Biochemist: The target is a DUF4365 domain-containing protein from a Chloroflexota bacterium.

Its sequence is: MAITNTQQGVITEAEFAKIAILTSNGRLVPTRALADDDRRDFEIHIRRHFRESLAVQVKTTKQLRLHGRSRVLQINFRVKAPLVSDEHLYYFLAHFDIKAMGYTDPVFLVPSPFFHKHAVHLVSRGIIQLQFKASMEPNAKGMWTPFASPQAELGARILEILKSGFSVQLGLAPTVAELIGLPGVVWLQRPMPAPASRRSLAA

The starting binder is this nanobody, numbered sequentially along its chain: QVQLQESGGGLVQAGGSLRLSCAVSGIISSIIAVYWYRQAPGKQRELVAIITSKGYEFYADSAKGRFTISRDNTKNTVYLQMDNLKPEDTAVYYCNARGPYGVYWGQGTQVTVSS

Predicted structure:
Amino acid sequence: MAITNTQQGVITEAEFAKIAILTSNGRLVPTRALADDDRRDFEIHIRRHFRESLAVQVKTTKQLRLHGRSRVLQINFRVKAPLVSDEHLYYFLAHFDIKAMGYTDPVFLVPSPFFHKHAVHLVSRGIIQLQFKASMEPNAKGMWTPFASPQAELGARILEILKSGFSVQLGLAPTVAELIGLPGVVWLQRPMPAPASRRSLAA
Amino acid sequence: QVQLQESGGGLVQAGGSLRLSCAVSGIISSIIAVYWYRQAPGKQRELVAIITSKGYEFYADSAKGRFTISRDNTKNTVYLQMDNLKPEDTAVYYCNARGPYGVYWGQGTQVTVSS
């Protein structure tokens, strides 16, 4: 029995919300925007804590590729420009196994500045094509590997992000200056900082 | 870039206590959270506790009420205090430091709880 792409979206988004709630021991509140003009599936806050939220875009596939013995998660999609980067915006990427009725581990939770820097494939006539391709093997070595984890850790990972604060992440992180020049990518900040004032601290 | 060294493991009787240490060195300014994991033989790695750079603590259900994560910023060391230990707590314990775009693992320390 084949489900539609719209039905798959509903199922996979519901699975994300379920796992976020359960793996945070009920501390996370996923919410959905009534009008989704910002291309996000959820805004997530900690119950009774309203100052910080995490916006999440859920991207899934029901296909899992094999290259030899390696499982590879590949997700391609297109969005209308502009593509907004913000440290409060993350992509969740996973394989959803219809027969098992759930995600396959690992899942990926990637901050949008990093995702947009590395997944933007082509920008043409106001359309941005994104490609995500990551090994799912436990000993994988690649740029996406730091963002991989078992789905059982999803709630804890989101709590860690929300409770660590934003703007203190340095080292190999792109600077504001490095992100300003990316085609079709803008920073959304309140207010937008001057480029020279957002230098990365030394790694 | 970042190096982690666990210590404090060993053999302990059931009901006893241990304090594990995770010393963090190298370029530590990018670390936003430190996680403790454990892995028993033949089982998958299991999250135990998290402490963030702002001091927020998270505990997995298996650690509930018995384990306490803490840190000493003057020593760049994160601790896992484990009380009322049970044989099922026997595992290799790993610390993991997370930055915004990278993670770093220690080599692990063995904890063995005898009945």

Structural biologist: All the structures and binding effects we discuss are computed, not measured.

Biochemist: Tell me whether p.Tyr101Met, in CDR3, affects how the nanobody binds the target.

Structural biologist: It seems to: predicted binding weakens greatly. The binder's Tyr101 rests against a hydrophobic target patch formed by Pro111, Phe114, Phe147, Leu172, Ala173 and Pro174. With methionine, no reliable binding arrangement emerges. A flexible chain probably cannot replace a broad ring among these prolines and phenylalanines.

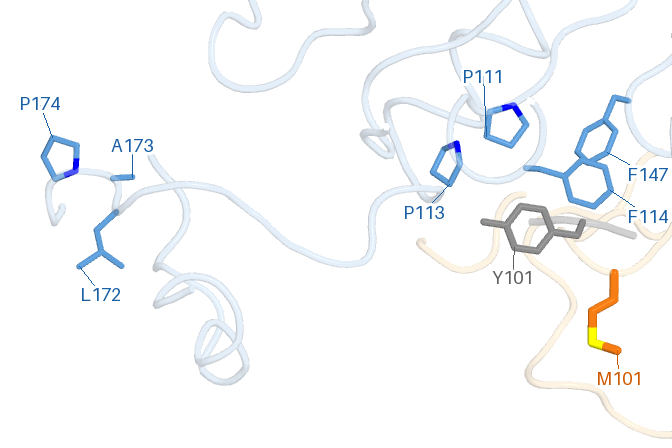
The p.Tyr101Met site, with the old side chain gray, the new one orange and target residues, including Pro111, Phe114 and Phe147, blue. Throughout, dashed lines are the polar contacts of just the one model drawn; the text goes by what most predictions agree on, which may be fewer bonds.

Biochemist: Can p.Ser53Gly, in CDR2, be regarded as beneficial for engaging the target?

Structural biologist: No, it is predicted to be highly detrimental. The binder's Ser53 only grazes target Ser164, yet the glycine variant cannot be placed with confidence. So faint a contact hardly explains this, though glycine may make the loop too flexible.

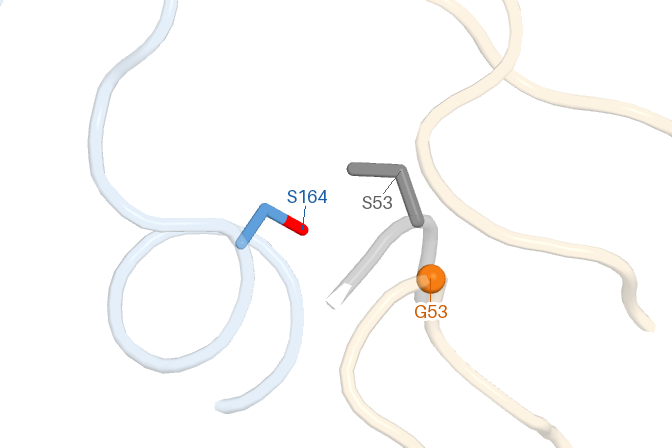
The p.Ser53Gly substitution beside target Ser164.

Biochemist: Is p.Thr52Asn, also in CDR2, expected to increase affinity?

Structural biologist: Yes, an increase is expected, making this the best design so far. Threonine simply lies against target Glu160 and Ser164. Asparagine still touches Glu160, and its amide, reaching farther, hydrogen-bonds to the target backbone at Glu160 and Lys163, where a helix ends. The binder's Tyr56 also gains contact with target Leu159 and Glu160. These gains apparently outweigh a lost hydrogen bond from the backbone of binder Ile32 to target Ser164.

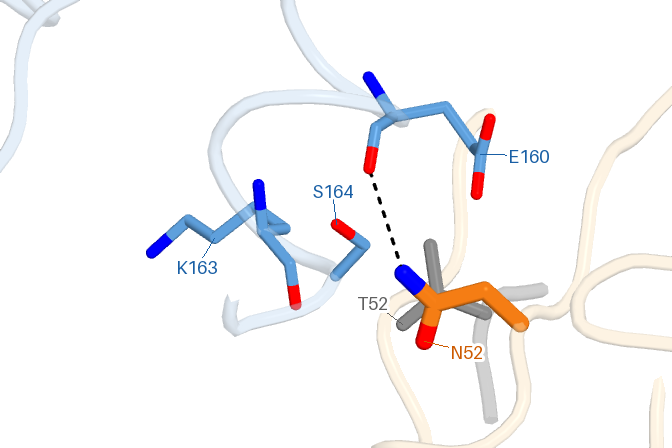
The p.Thr52Asn substitution with target Glu160, Lys163 and Ser164.

Biochemist: With Asn52 carried forward, tell me if p.Gly99Leu in CDR3 compromises binding.

Structural biologist: Yes, modelled binding is compromised. Neither residue makes lasting contact with the target, but the nanobody shifts. Its Asn52 loses the bond to target Lys163, and its Tyr101 leaves target Pro111 and Phe114. Glycine may permit a loop shape that leucine cannot adopt.

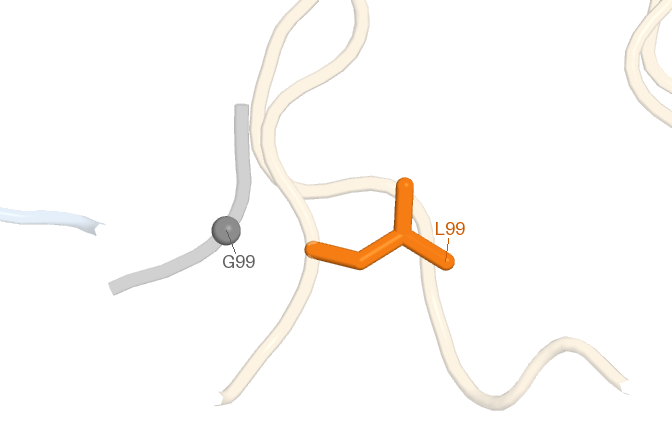
The p.Gly99Leu site, with the old binder laid onto the new pose and no target residue near enough to draw.

Biochemist: Does p.Gly102Ser, in the same loop, affect binding?

Structural biologist: It seems to: predicted binding improves, and the substitution is kept. Glycine brushes target Pro146 and Leu172, and serine brushes only Pro146, so local contacts don't explain the gain. Elsewhere, binder Asn52 adds a hydrogen bond to the side chain of target Glu160. Serine might help indirectly by steadying CDR3.

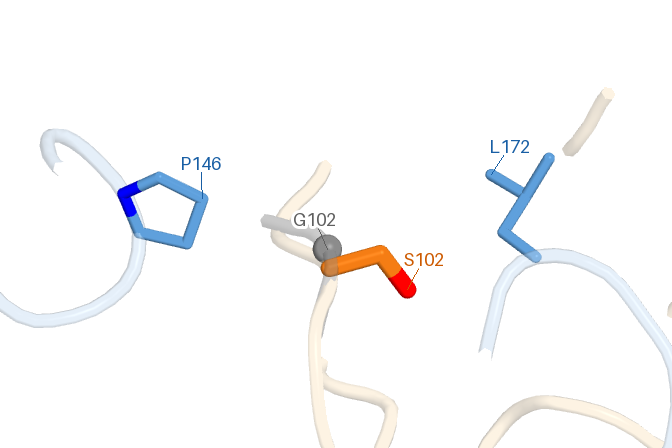
The p.Gly102Ser substitution near target Pro146 and Leu172.

Biochemist: On that p.Thr52Asn/p.Gly102Ser background, can p.Tyr56Lys in CDR2 be considered beneficial?

Structural biologist: No, it is computed to be severely detrimental. The binder's Tyr56 lies across target Leu159, Glu160 and Lys163, whereas lysine yields no trustworthy complex. Losing the flat ring probably matters, and a positive charge near target Lys163 may add to the cost.

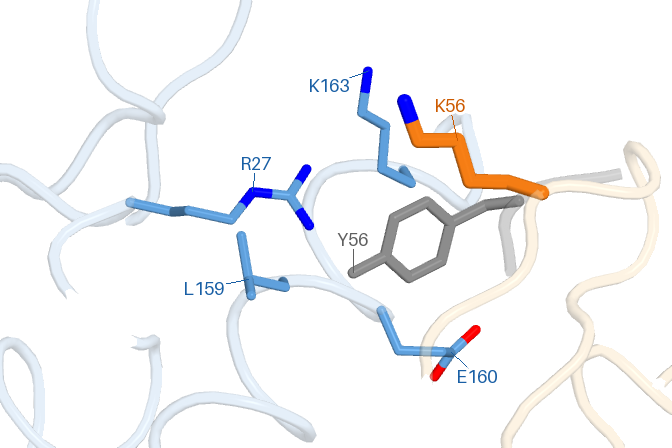
The p.Tyr56Lys variant laid onto the earlier pose, with target Arg27, Leu159, Glu160 and Lys163.

Biochemist: Is p.Tyr56Asp expected to raise affinity?

Structural biologist: No; a large decrease is expected. The ring that covers target Leu159, Glu160 and Lys163 is again gone, and the nanobody has no dependable placement. Since either charge does badly, I infer that this spot needs a nonpolar surface against the leucine and the carbon stems of its charged neighbours.

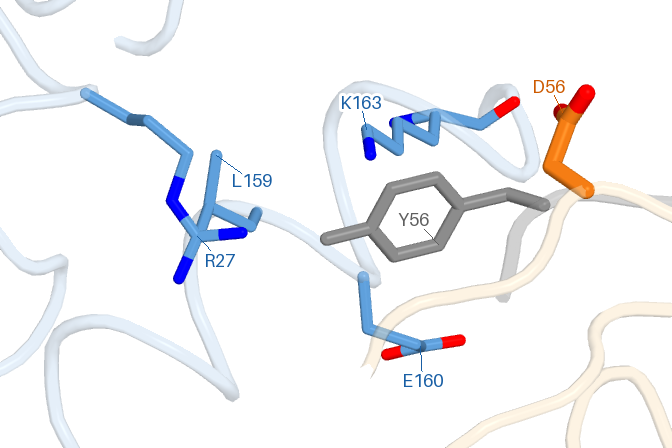
The p.Tyr56Asp substitution among target Arg27, Leu159, Glu160 and Lys163.

Biochemist: Tell me if p.Tyr104His, in CDR3, compromises binding.

Structural biologist: No, predicted binding is about the same. Neither ring touches the target consistently, which probably explains the tolerance. With nothing gained, the best design so far keeps tyrosine.

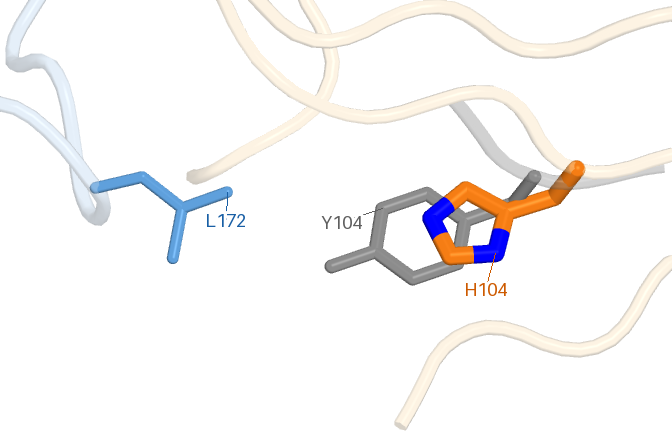
The p.Tyr104His substitution with target Leu172.

Biochemist: Does p.Ile50Met, in CDR2, change how the nanobody binds?

Structural biologist: It appears to: modelled binding weakens. Isoleucine sits against Ala156 and Glu160 on the target helix, while methionine keeps only Glu160. The nanobody moves, its Asn52 loses packing and side-chain hydrogen bonding with target Glu160, and its Tyr35 loses a hydrogen bond to target Arg157. The compact, branched isoleucine may seat the helix better.

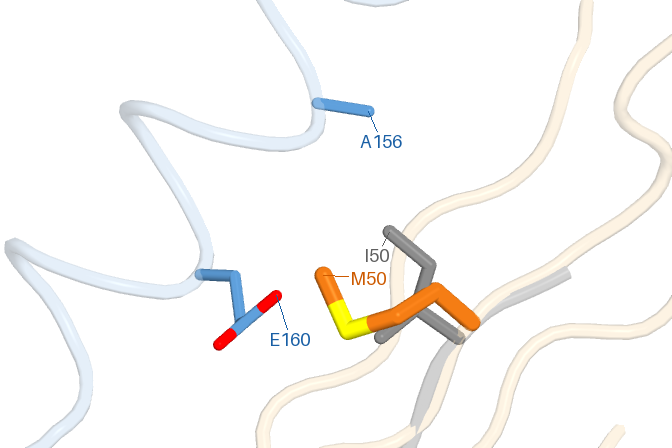
The p.Ile50Met substitution beside target Ala156 and Glu160.

Biochemist: Can the reversion p.Asn52Thr be regarded as beneficial?

Structural biologist: No, the prediction is that it is detrimental. Threonine still touches target Glu160 but lacks asparagine's hydrogen bonds to Glu160 and Lys163. Binder Tyr56 also loses contact with target Leu159 and Glu160, and binder Tyr35 its bond to target Arg157. The amide thus seems to matter with Ser102 in the binder too.

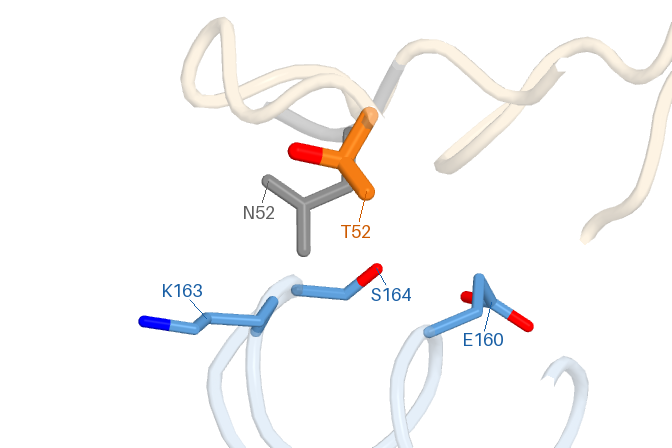
The p.Asn52Thr substitution with target Glu160, Lys163 and Ser164.

Biochemist: Should we expect p.Tyr35Ile, in CDR1, to increase affinity?

Structural biologist: No; a steep decrease is expected. The binder's Tyr35 leans on target Glu160 and hydrogen-bonds to both it and Arg157. The isoleucine variant finds no convincing position on the target. Shorter and without a hydroxyl, isoleucine presumably can neither reach nor bond with these charged helix residues.

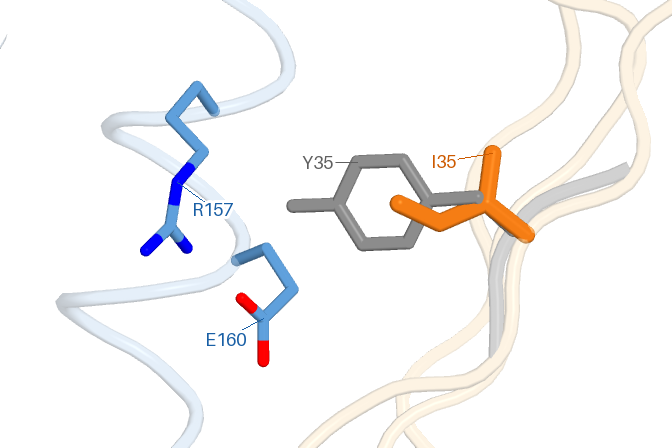
The p.Tyr35Ile variant laid onto the earlier pose, with target Arg157 and Glu160.

Biochemist: Tell me if p.Tyr101Met compromises binding when made in the best design so far.

Structural biologist: Yes, predicted binding is badly compromised. Tyrosine here contacts target Pro111, Phe114 and Phe147, but methionine retains only Phe114, and the nanobody shifts. The substitutions carried forward apparently cannot make up for the missing ring.

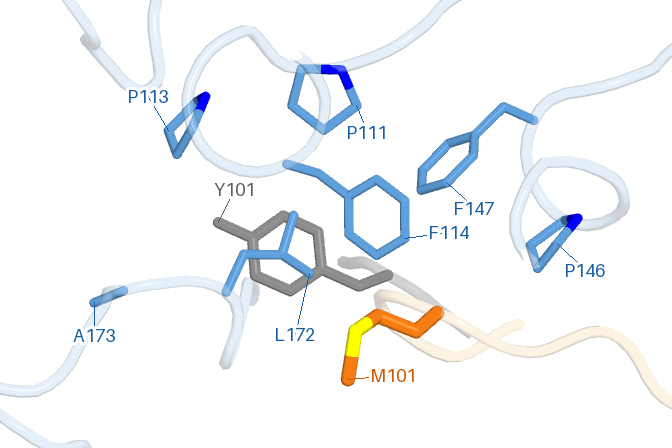
The p.Tyr101Met substitution amid target residues including Pro111, Phe114, Pro146 and Phe147.

Biochemist: Does p.Asn52Glu have any effect on binding?

Structural biologist: It seems to: computed binding weakens sharply. Asparagine hydrogen-bonds to target Glu160 and Lys163, whereas glutamate leaves the complex without a reliable arrangement. Its carboxylate cannot donate hydrogen bonds and would probably repel target Glu160, which may be why it fares worse than neutral threonine.

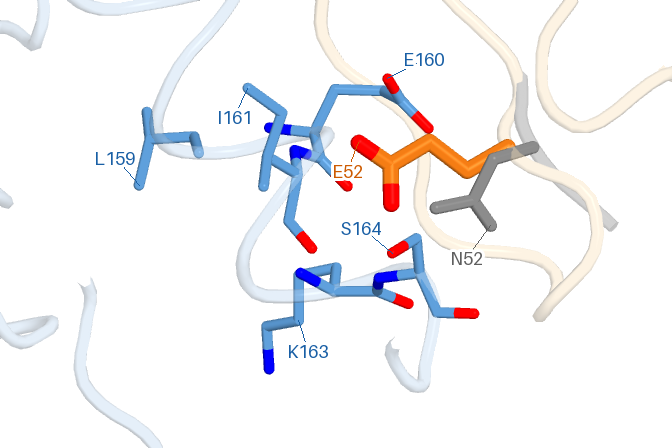
The p.Asn52Glu variant laid onto the earlier pose, with target residues including Glu160, Lys163 and Ser164.

Biochemist: Can p.Arg98Leu, in CDR3, be counted as beneficial for engagement?

Structural biologist: No, it is predicted to be strongly detrimental. The binder's Arg98 sits near the like charge of target Arg157, but it also hydrogen-bonds to the backbone of target Pro146. Leucine offers neither charge nor side-chain donor, and no credible complex results. The bond may be worth more than any repulsion costs.

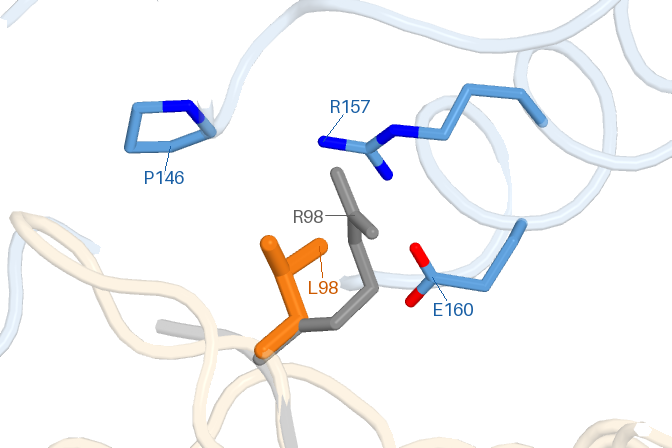
The p.Arg98Leu variant laid onto the earlier pose, with target Pro146, Arg157 and Glu160.

Biochemist: Is p.Tyr101Trp expected to increase affinity for the target?

Structural biologist: No; a decrease is expected, though a smaller one than with methionine. Tryptophan keeps target Pro111 and Phe114 and adds Pro113, Val168 and Ala173, but gives up Phe147. Hydrogen bonds from binder Arg98 to target Pro146 and from binder Tyr35 to target Arg157 also disappear. An aromatic ring seems to suit this patch, but a bulkier one may disturb the surrounding fit.

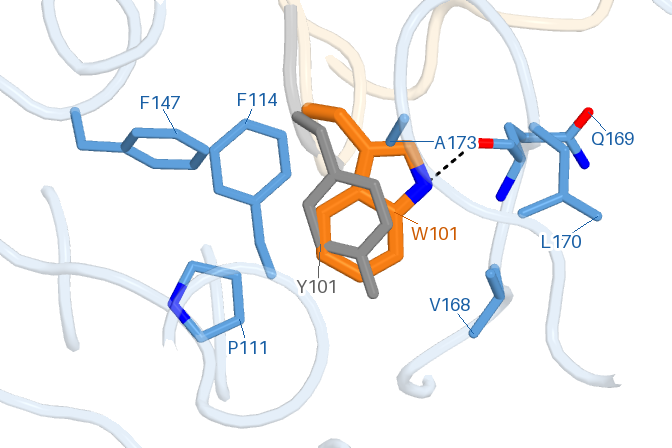
The p.Tyr101Trp substitution amid target residues including Pro111, Phe114, Phe147, Val168 and Ala173.

Biochemist: Tell me if p.Tyr56Phe compromises binding.

Structural biologist: It doesn't; it strengthens predicted binding and is kept. Phenylalanine meets target Leu159, Glu160 and Lys163 just as tyrosine does, so contacts alone don't explain the gain. The tyrosine hydrogen-bonds to target Arg27 in the starting design, but no longer in this variant's parent. Perhaps removing an unpartnered hydroxyl makes the ring easier to bury.

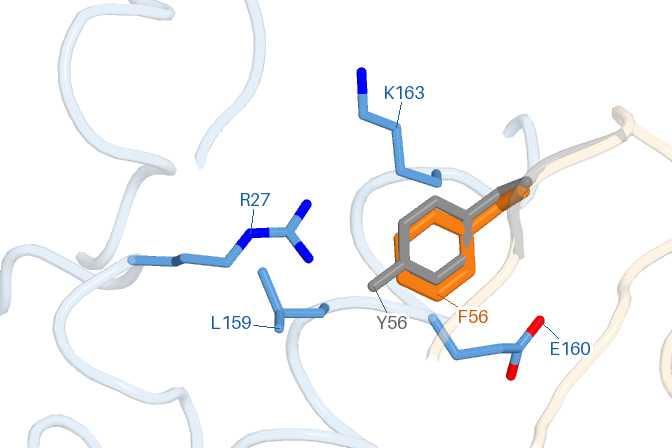
The p.Tyr56Phe substitution among target Arg27, Leu159, Glu160 and Lys163.

Biochemist: Which design is best overall?

Structural biologist: The one carrying p.Thr52Asn/p.Tyr56Phe/p.Gly102Ser. It is predicted to bind far better than the starting nanobody, with a confidently modelled interface.

Its sequence is: QVQLQESGGGLVQAGGSLRLSCAVSGIISSIIAVYWYRQAPGKQRELVAIINSKGFEFYADSAKGRFTISRDNTKNTVYLQMDNLKPEDTAVYYCNARGPYSVYWGQGTQVTVSS

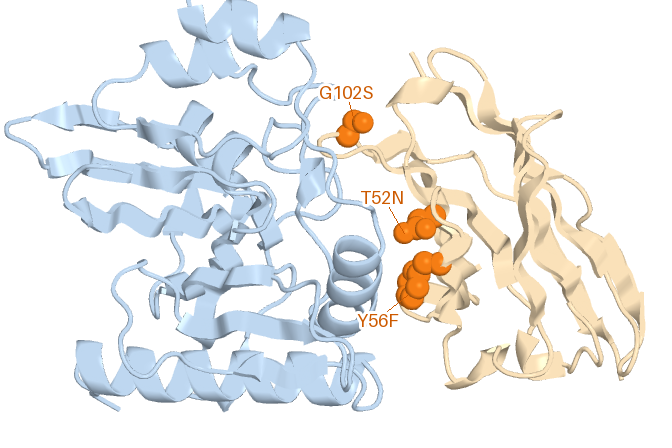
The whole final complex, with the target pale blue, the binder pale orange and the side chains of p.Thr52Asn/p.Tyr56Phe/p.Gly102Ser as orange spheres.

Biochemist: What does this target want from a binder?

Structural biologist: Along the target helix from Glu153 to Lys163, the predictions favor neutral hydrogen-bonding groups surrounded by nonpolar packing. In the binder, that means Tyr35 and Asn52 bonding to target Glu160, a branched Ile50, and an aromatic ring at position 56, preferably phenylalanine. At the hydrophobic patch around target Phe114, they favor tyrosine at binder position 101 over tryptophan and especially methionine. Nearby, they favor binder Arg98, which bonds to the target backbone, and serine at position 102.

Binder Phe58 and Val103 and framework residues Tyr37, Leu47 and Asp61 are among the other contacts, but no variant tests them. The predictions argue against a charge at binder position 56, an acid at 52, and aliphatic replacements for Tyr35 or Arg98. They also favor keeping the binder's Ser53 and Gly99, which make little or no contact but may shape the loops that do.